# Substitutions in a minibinder against a bacterial MBG domain-containing protein

Target, a bacterial MBG domain-containing protein: MSAANYDITCEQGATFSRKFTVNDNSTPPVARDLSTYSGRMQVRPDVDSSTALLDLLSTGGSPAITLNASGEIEITVTATATAALSQGGVYDLEIESGSGTVERVIQGNFILDKEVTR

Starting binder: NSNRRGRVMIQKRGNVVLLEDLEDGTVYIIPFSPFEIDVNFEVALEDARRQGIQFEIHDGEGLVFEATEDEFLRIMRLFRRRLRRLAQ

All structures and outcomes described here were predicted by computation and remain unverified by experiment.

## Step 1: N15L+V27S+P31E

With N15L+V27S+P31E, the binder was predicted to hold the target far less firmly. In the starting binder, Asn15 had rested against target Met1, Val27 against target Tyr6 and Phe20, and Pro31 against target Asn23 and Asp24. The variant could not be placed reliably, and the starting design remained the parent sequence.

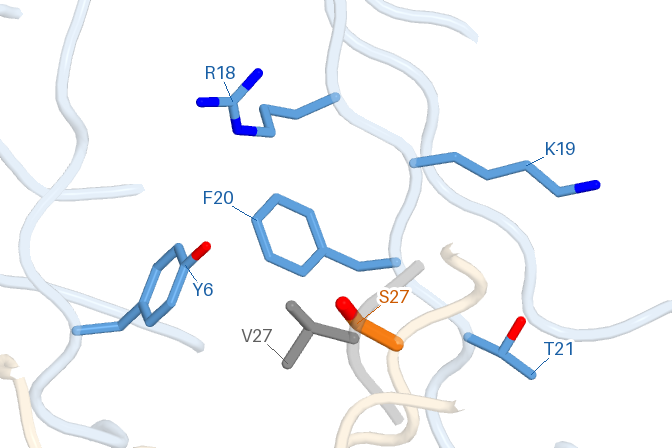
V27S near target Tyr6 and Phe20, with the old side chain gray, the new one orange and target residues blue. Each close-up shows one of several predicted models, with close polar atoms joined by dashes; the discussion ignores those that don't recur across predictions.

## Step 2: R80S

Within the binder, R80S left predicted affinity about the same and was not kept. Binder Arg80, in the second helix, had hydrogen-bonded to target Asn25 and the Ser26 backbone. Serine lost the Asn25 bond but kept the other, bonded through its backbone to target Thr27 and met Pro29, perhaps an even exchange.

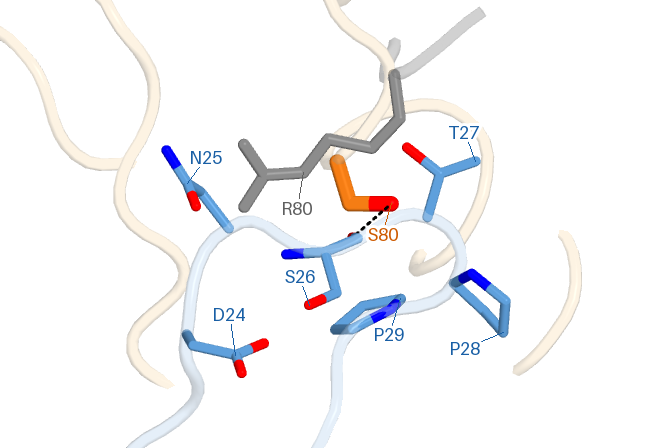
R80S beside the target loop from Asp24 to Pro29.

## Step 3: G14R

G14R yielded a binder expected to grip far less firmly than the parent sequence. Binder Gly14, in a loop, had made no lasting target contact, and the variant had no dependable binding position, so contacts did not explain the loss.

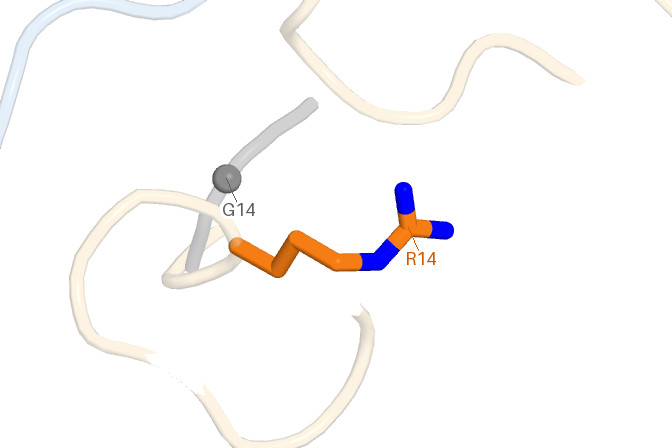
G14R, with no target residue close enough to draw.

## Step 4: E20V+I29N+R80N

The binder bearing E20V+I29N+R80N was modelled to engage far less tightly than the parent sequence. Binder Glu20 had hydrogen-bonded to target Tyr6 and formed a salt bridge with Arg18, neither possible for a valine side chain. Binder Ile29 had nestled against target Phe20, Val22 and Ile106, nonpolar surroundings probably ill suited to asparagine. The variant's placement was uncertain, and the effects could not be separated.

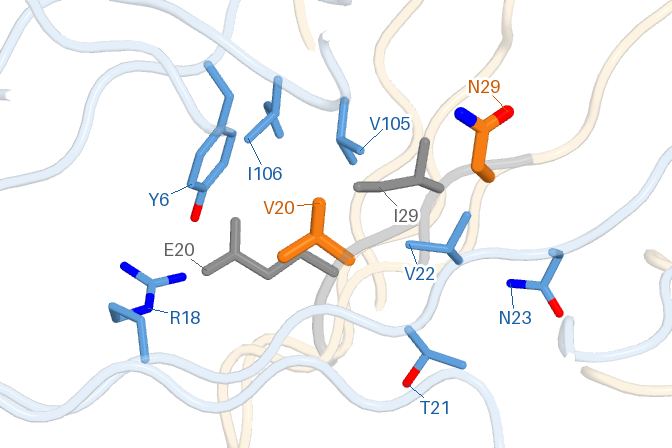
I29N and E20V laid onto the earlier pose, near target Tyr6, Arg18, Val22 and Ile106.

## Step 5: Q11W+I29Q+P31V

Against the parent sequence, the Q11W+I29Q+P31V variant lost on predicted affinity. Binder Gln11 had only grazed target Tyr6, whereas binder Ile29 and Pro31 had sat squarely in the interface. A polar amide at position 29 was again a plausible liability, although no trustworthy complex emerged to confirm it.

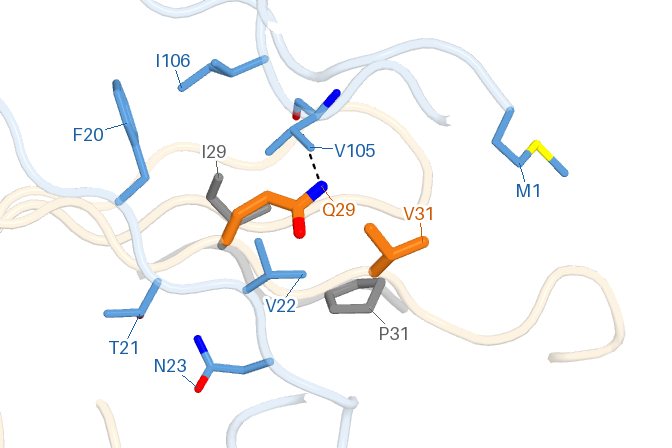
I29Q and P31V near target Met1, Phe20, Val22 and Ile106.

## Step 6: V27S

Carrying V27S alone, the binder was expected to attach far less firmly. Binder Val27, in the third strand, had paired its backbone with target Lys19 and Thr21 while its side chain met Tyr6 and Phe20. No reliable arrangement was found for the variant, but a small hydroxyl group presumably covered those rings poorly. This substitution could have sufficed for the loss in step 1.

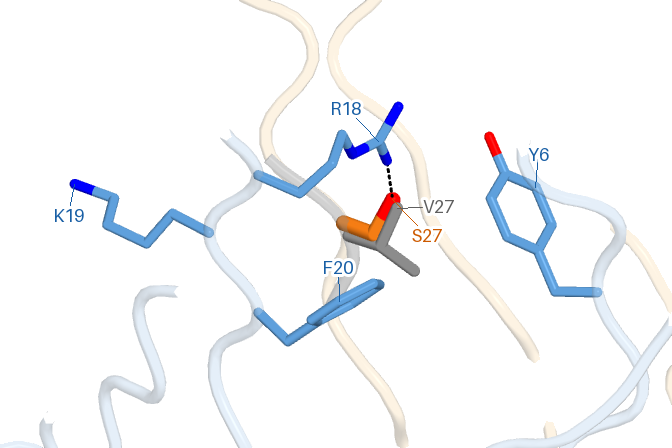
V27S beside target Tyr6, Arg18, Lys19 and Phe20.

## Step 7: R13W+I29S+R84L

With R13W+I29S+R84L, the binder's computed hold was far weaker. Binder Arg13 had contacted target Ala4 and bonded to the Asn5 backbone, and binder Arg84 had leaned on target Thr27. The new contacts were unresolved, but this loss too accompanied a polar replacement for binder Ile29.

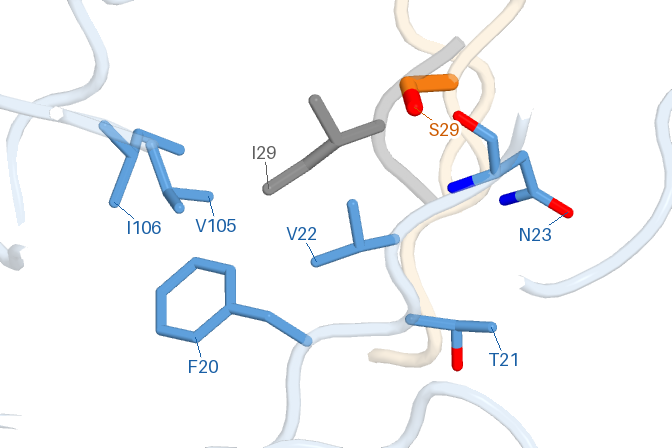
I29S laid onto the earlier pose, near target Phe20, Val22 and Ile106.

## Step 8: M76T

The M76T change did not appreciably alter predicted affinity and was dropped. Binder Met76, in the second helix, had lacked a stable target contact. Threonine reached target Pro29, apparently to little benefit.

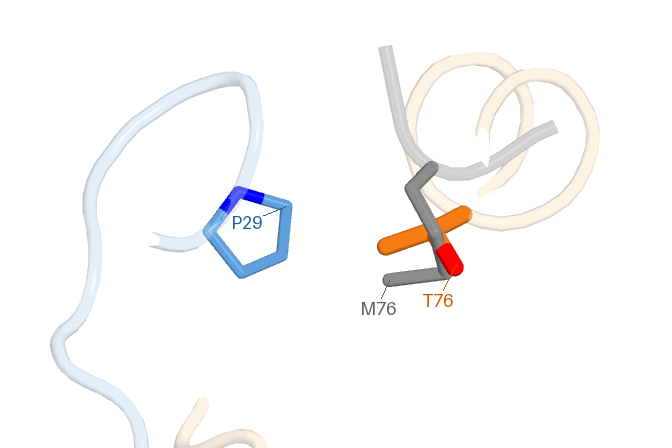
M76T beside target Pro29.

## Step 9: E69Y

E69Y yielded a binder predicted to grip far more firmly, and it became the parent sequence. Binder Glu69, in the second helix, had made no persistent target contact. Tyrosine only brushed target Pro29, while binder Leu73 newly settled against target Pro28. Replacing a charge with an aromatic ring may have helped the helix seat beside these prolines, though the direct contact was small for such a gain.

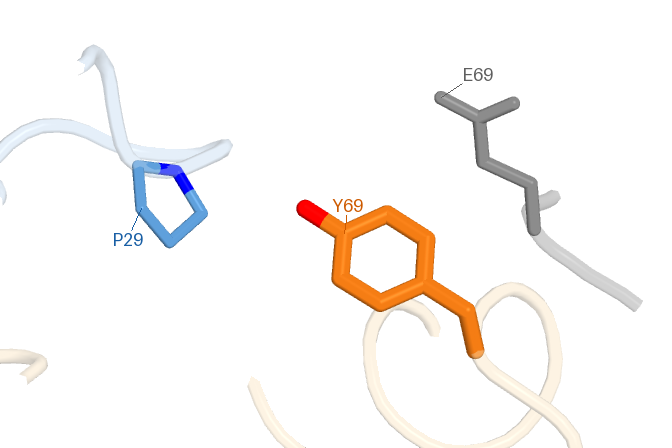
E69Y near target Pro29, with the old binder laid onto the new pose.

## Step 10: G14R+I57P+G62V

The binder bearing G14R+I57P+G62V was predicted to engage far less tightly than the new parent sequence. None of these positions contacted the target consistently before or after, leaving the loss unexplained. Binder positions 57 and 62 lay in strands, so an effect on the fold was possible.

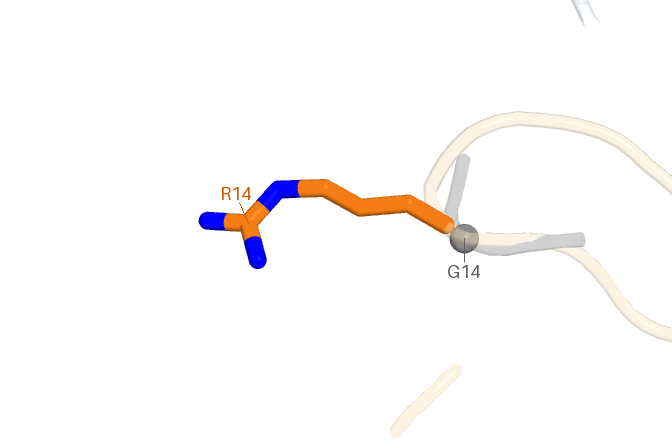
G14R, with no target residue within drawing range.

## Step 11: G14R+D38Q+I57P

Against the parent sequence, G14R+D38Q+I57P won on computed affinity, and all three substitutions were carried forward. Unlike glycine, binder Arg14 paired its backbone with target Ser2, bonded to the Ala3 backbone and lay against Ala4 and Asn5. Binder Pro31 and Glu36 gained hydrogen bonds to target Asn25, while binder positions 38 and 57 stayed outside the interface.

The arginine contacts plausibly helped, but steps 3 and 10 suggested that they depended on context. The contrast with step 10 could have come from retaining binder Gly62, adding D38Q, or both.

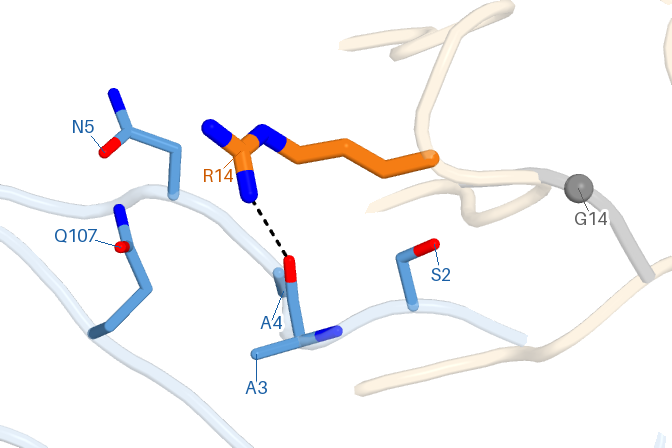
G14R near target Ser2 through Asn5, with the old binder laid onto the new pose.

## Step 12: V27M+F32L+F72S

Carrying V27M+F32L+F72S, the binder was expected to attach far less firmly. Binder Met27 kept valine's partners, but Leu32 only skimmed target Asn25, against which phenylalanine had rested. Binder Ser72 lost target Pro29, and binder Leu73 lost target Pro28. Poorer coverage of this loop was a likely contributor.

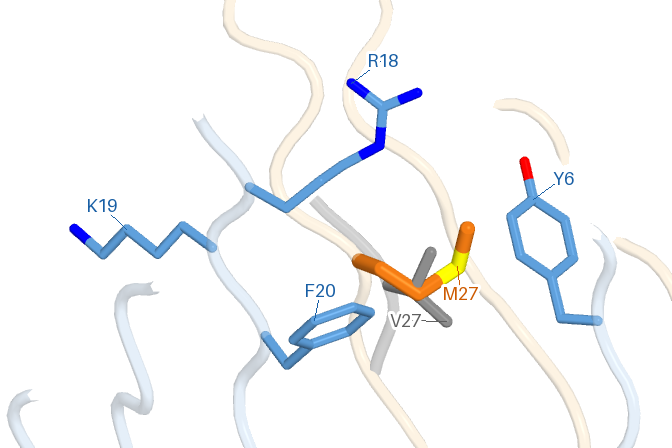
V27M beside target Tyr6 and Phe20.

## Step 13: V27L+I30L+Y69F

With V27L+I30L+Y69F, the modelled binder held the target far less firmly. Binder Leu27 preserved valine's contacts, Leu30 exchanged target Asn25 for Asn23, and binder Phe69 lost tyrosine's glancing contact with target Pro28. These modest differences did not readily explain so large a decline.

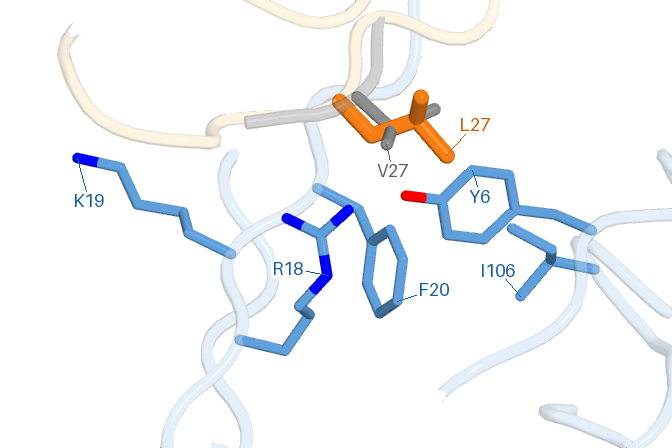
V27L near target Tyr6, Phe20 and Ile106.

## Step 14: S33T+D47E+Q51K

Within the binder, S33T+D47E+Q51K increased predicted affinity, and this variant became the parent sequence. Neither loop position 33 nor positions 47 and 51 in the first helix made sustained target contact, before or after. The benefit was presumably indirect and could not be assigned to one substitution.

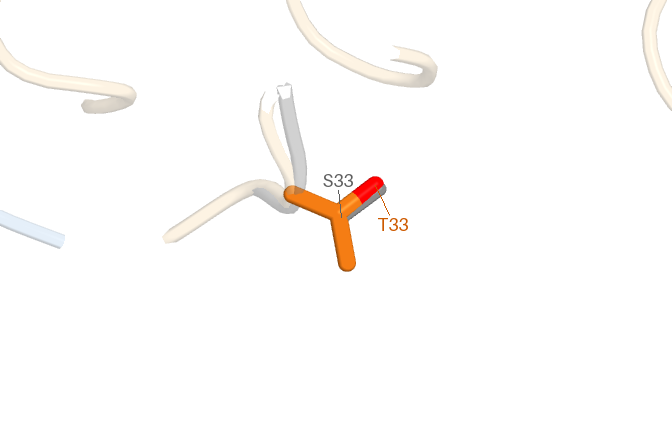
S33T, with no target residue near enough to show.

## Step 15: Y28F+P31Y+R77K

Y28F+P31Y+R77K yielded a binder computed to grip far less firmly than the parent sequence. Binder Phe28 lost tyrosine's contact with target Thr21. Binder Tyr31 abandoned proline's partners, target Met1, Asp24 and Asn25, and bonded to the target backbone from Ser2 to Ala4. The binder shifted, its Met9 and Gln11 losing target Tyr6 and Asn5, respectively. The new hydrogen bonds apparently did not compensate.

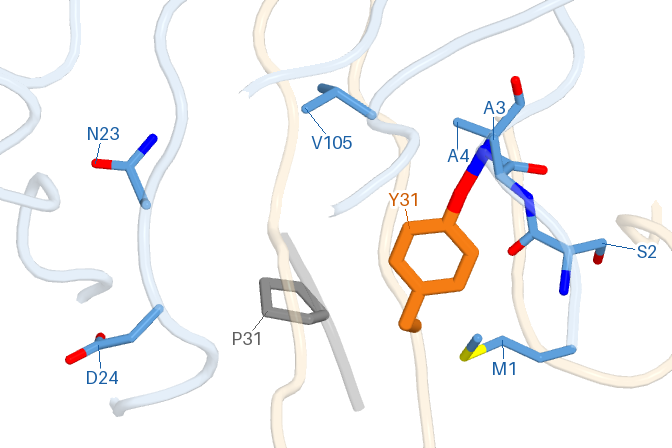
P31Y near target Met1 through Ala4, Asn23 and Asp24.

## Step 16: E20Q

The binder bearing E20Q was predicted to engage far less tightly than the parent sequence. Glutamine, in the second strand, still hydrogen-bonded to target Tyr6 but no longer lay snugly against it. Binder Met9 also lost that tyrosine, and binder Arg14 lost its backbone pairing with target Ser2. Since the two side chains are similar in size, the carboxylate itself probably helped organize this region.

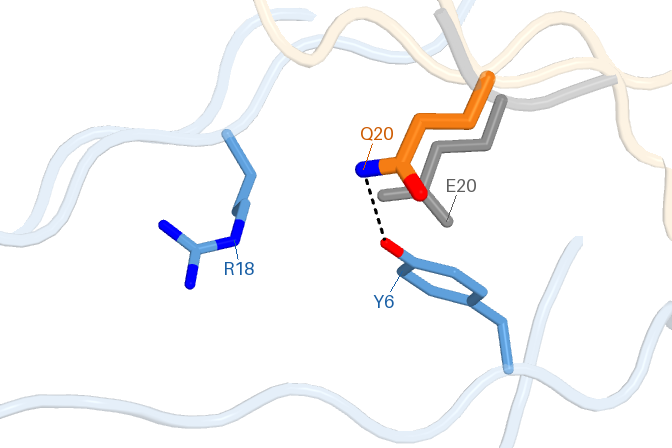
E20Q beside target Tyr6 and Arg18.

## Step 17: Q11R+I29T+L73Q

Against the parent sequence, Q11R+I29T+L73Q lost heavily on predicted affinity. Binder Thr29 maintained the strand pairing but gave up isoleucine's nonpolar contacts with target Met1, Phe20 and Ile106. Binder Arg11 traded target Asn5 for Tyr6, and binder Gln73 scarcely reached target Pro28. Backbone pairing seemed insufficient without the surrounding side-chain fit.

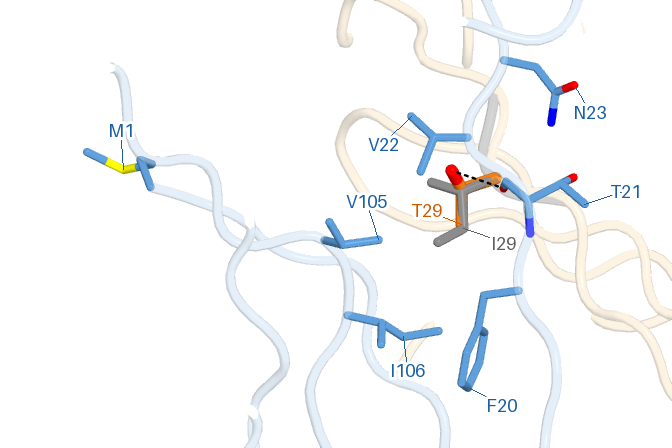
I29T near target Met1, Phe20 and Ile106.

## Step 18: Q11V+V27S+P31Y

Carrying Q11V+V27S+P31Y, the binder was expected to attach far less firmly. Binder Ser27 kept its backbone bonds but lost target Tyr6, consistent with step 6. Binder Val11 lost the hydrogen bond to target Asn5, and binder Arg14 its bonds to target Ser2 and Ala3. New bonds from binder Tyr31 to target Asn23 and Val105 apparently could not offset this.

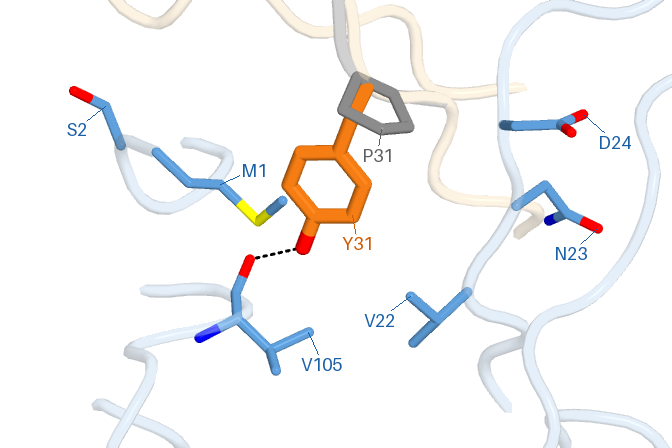
P31Y near target Met1, Val22, Asn23 and Val105.

## The resulting design

The best design came from step 14 and combined G14R+S33T+D38Q+D47E+Q51K+I57P+E69Y. It was predicted to bind far more tightly than the starting design, through a confidently modelled interface.

Final binder: NSNRRGRVMIQKRRNVVLLEDLEDGTVYIIPFTPFEIQVNFEVALEEARRKGIQFEPHDGEGLVFEATYDEFLRIMRLFRRRLRRLAQ

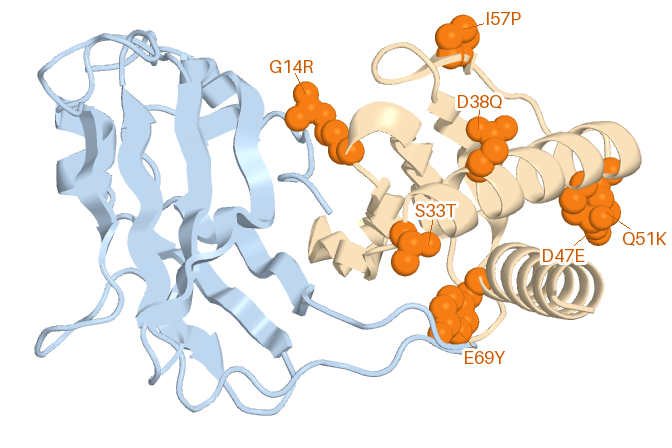
The final complex, with the target pale blue, the binder pale orange and side chains that differ from the start as orange spheres.

## What the predictions favored

The predictions favored a binder strand paired with target Lys19, Thr21 and Asn23, carrying branched nonpolar side chains: binder Val27 against target Tyr6 and Phe20, and binder Ile29 against target Met1, Phe20 and Ile106. Serine at 27 was harmful alone. Larger residues there, polar residues at 29 and replacements of binder Pro31 all fared worse, though only tested in combinations.

Near the target's amino terminus, the models preferred glutamate to glutamine at binder position 20, beside target Tyr6. Binder Gln11 and Arg14 supplied hydrogen bonds to the target backbone, although that arginine was unfavorable when added alone to the starting design.

Around target Pro28 and Pro29, the favored binder offered aromatic and nonpolar residues: Tyr69, Phe72 and Leu73. Only E69Y earned individual credit for a gain. Overall, the predictions argued against giving up nonpolar coverage of this loop or the target strand, even where backbone hydrogen bonds survived.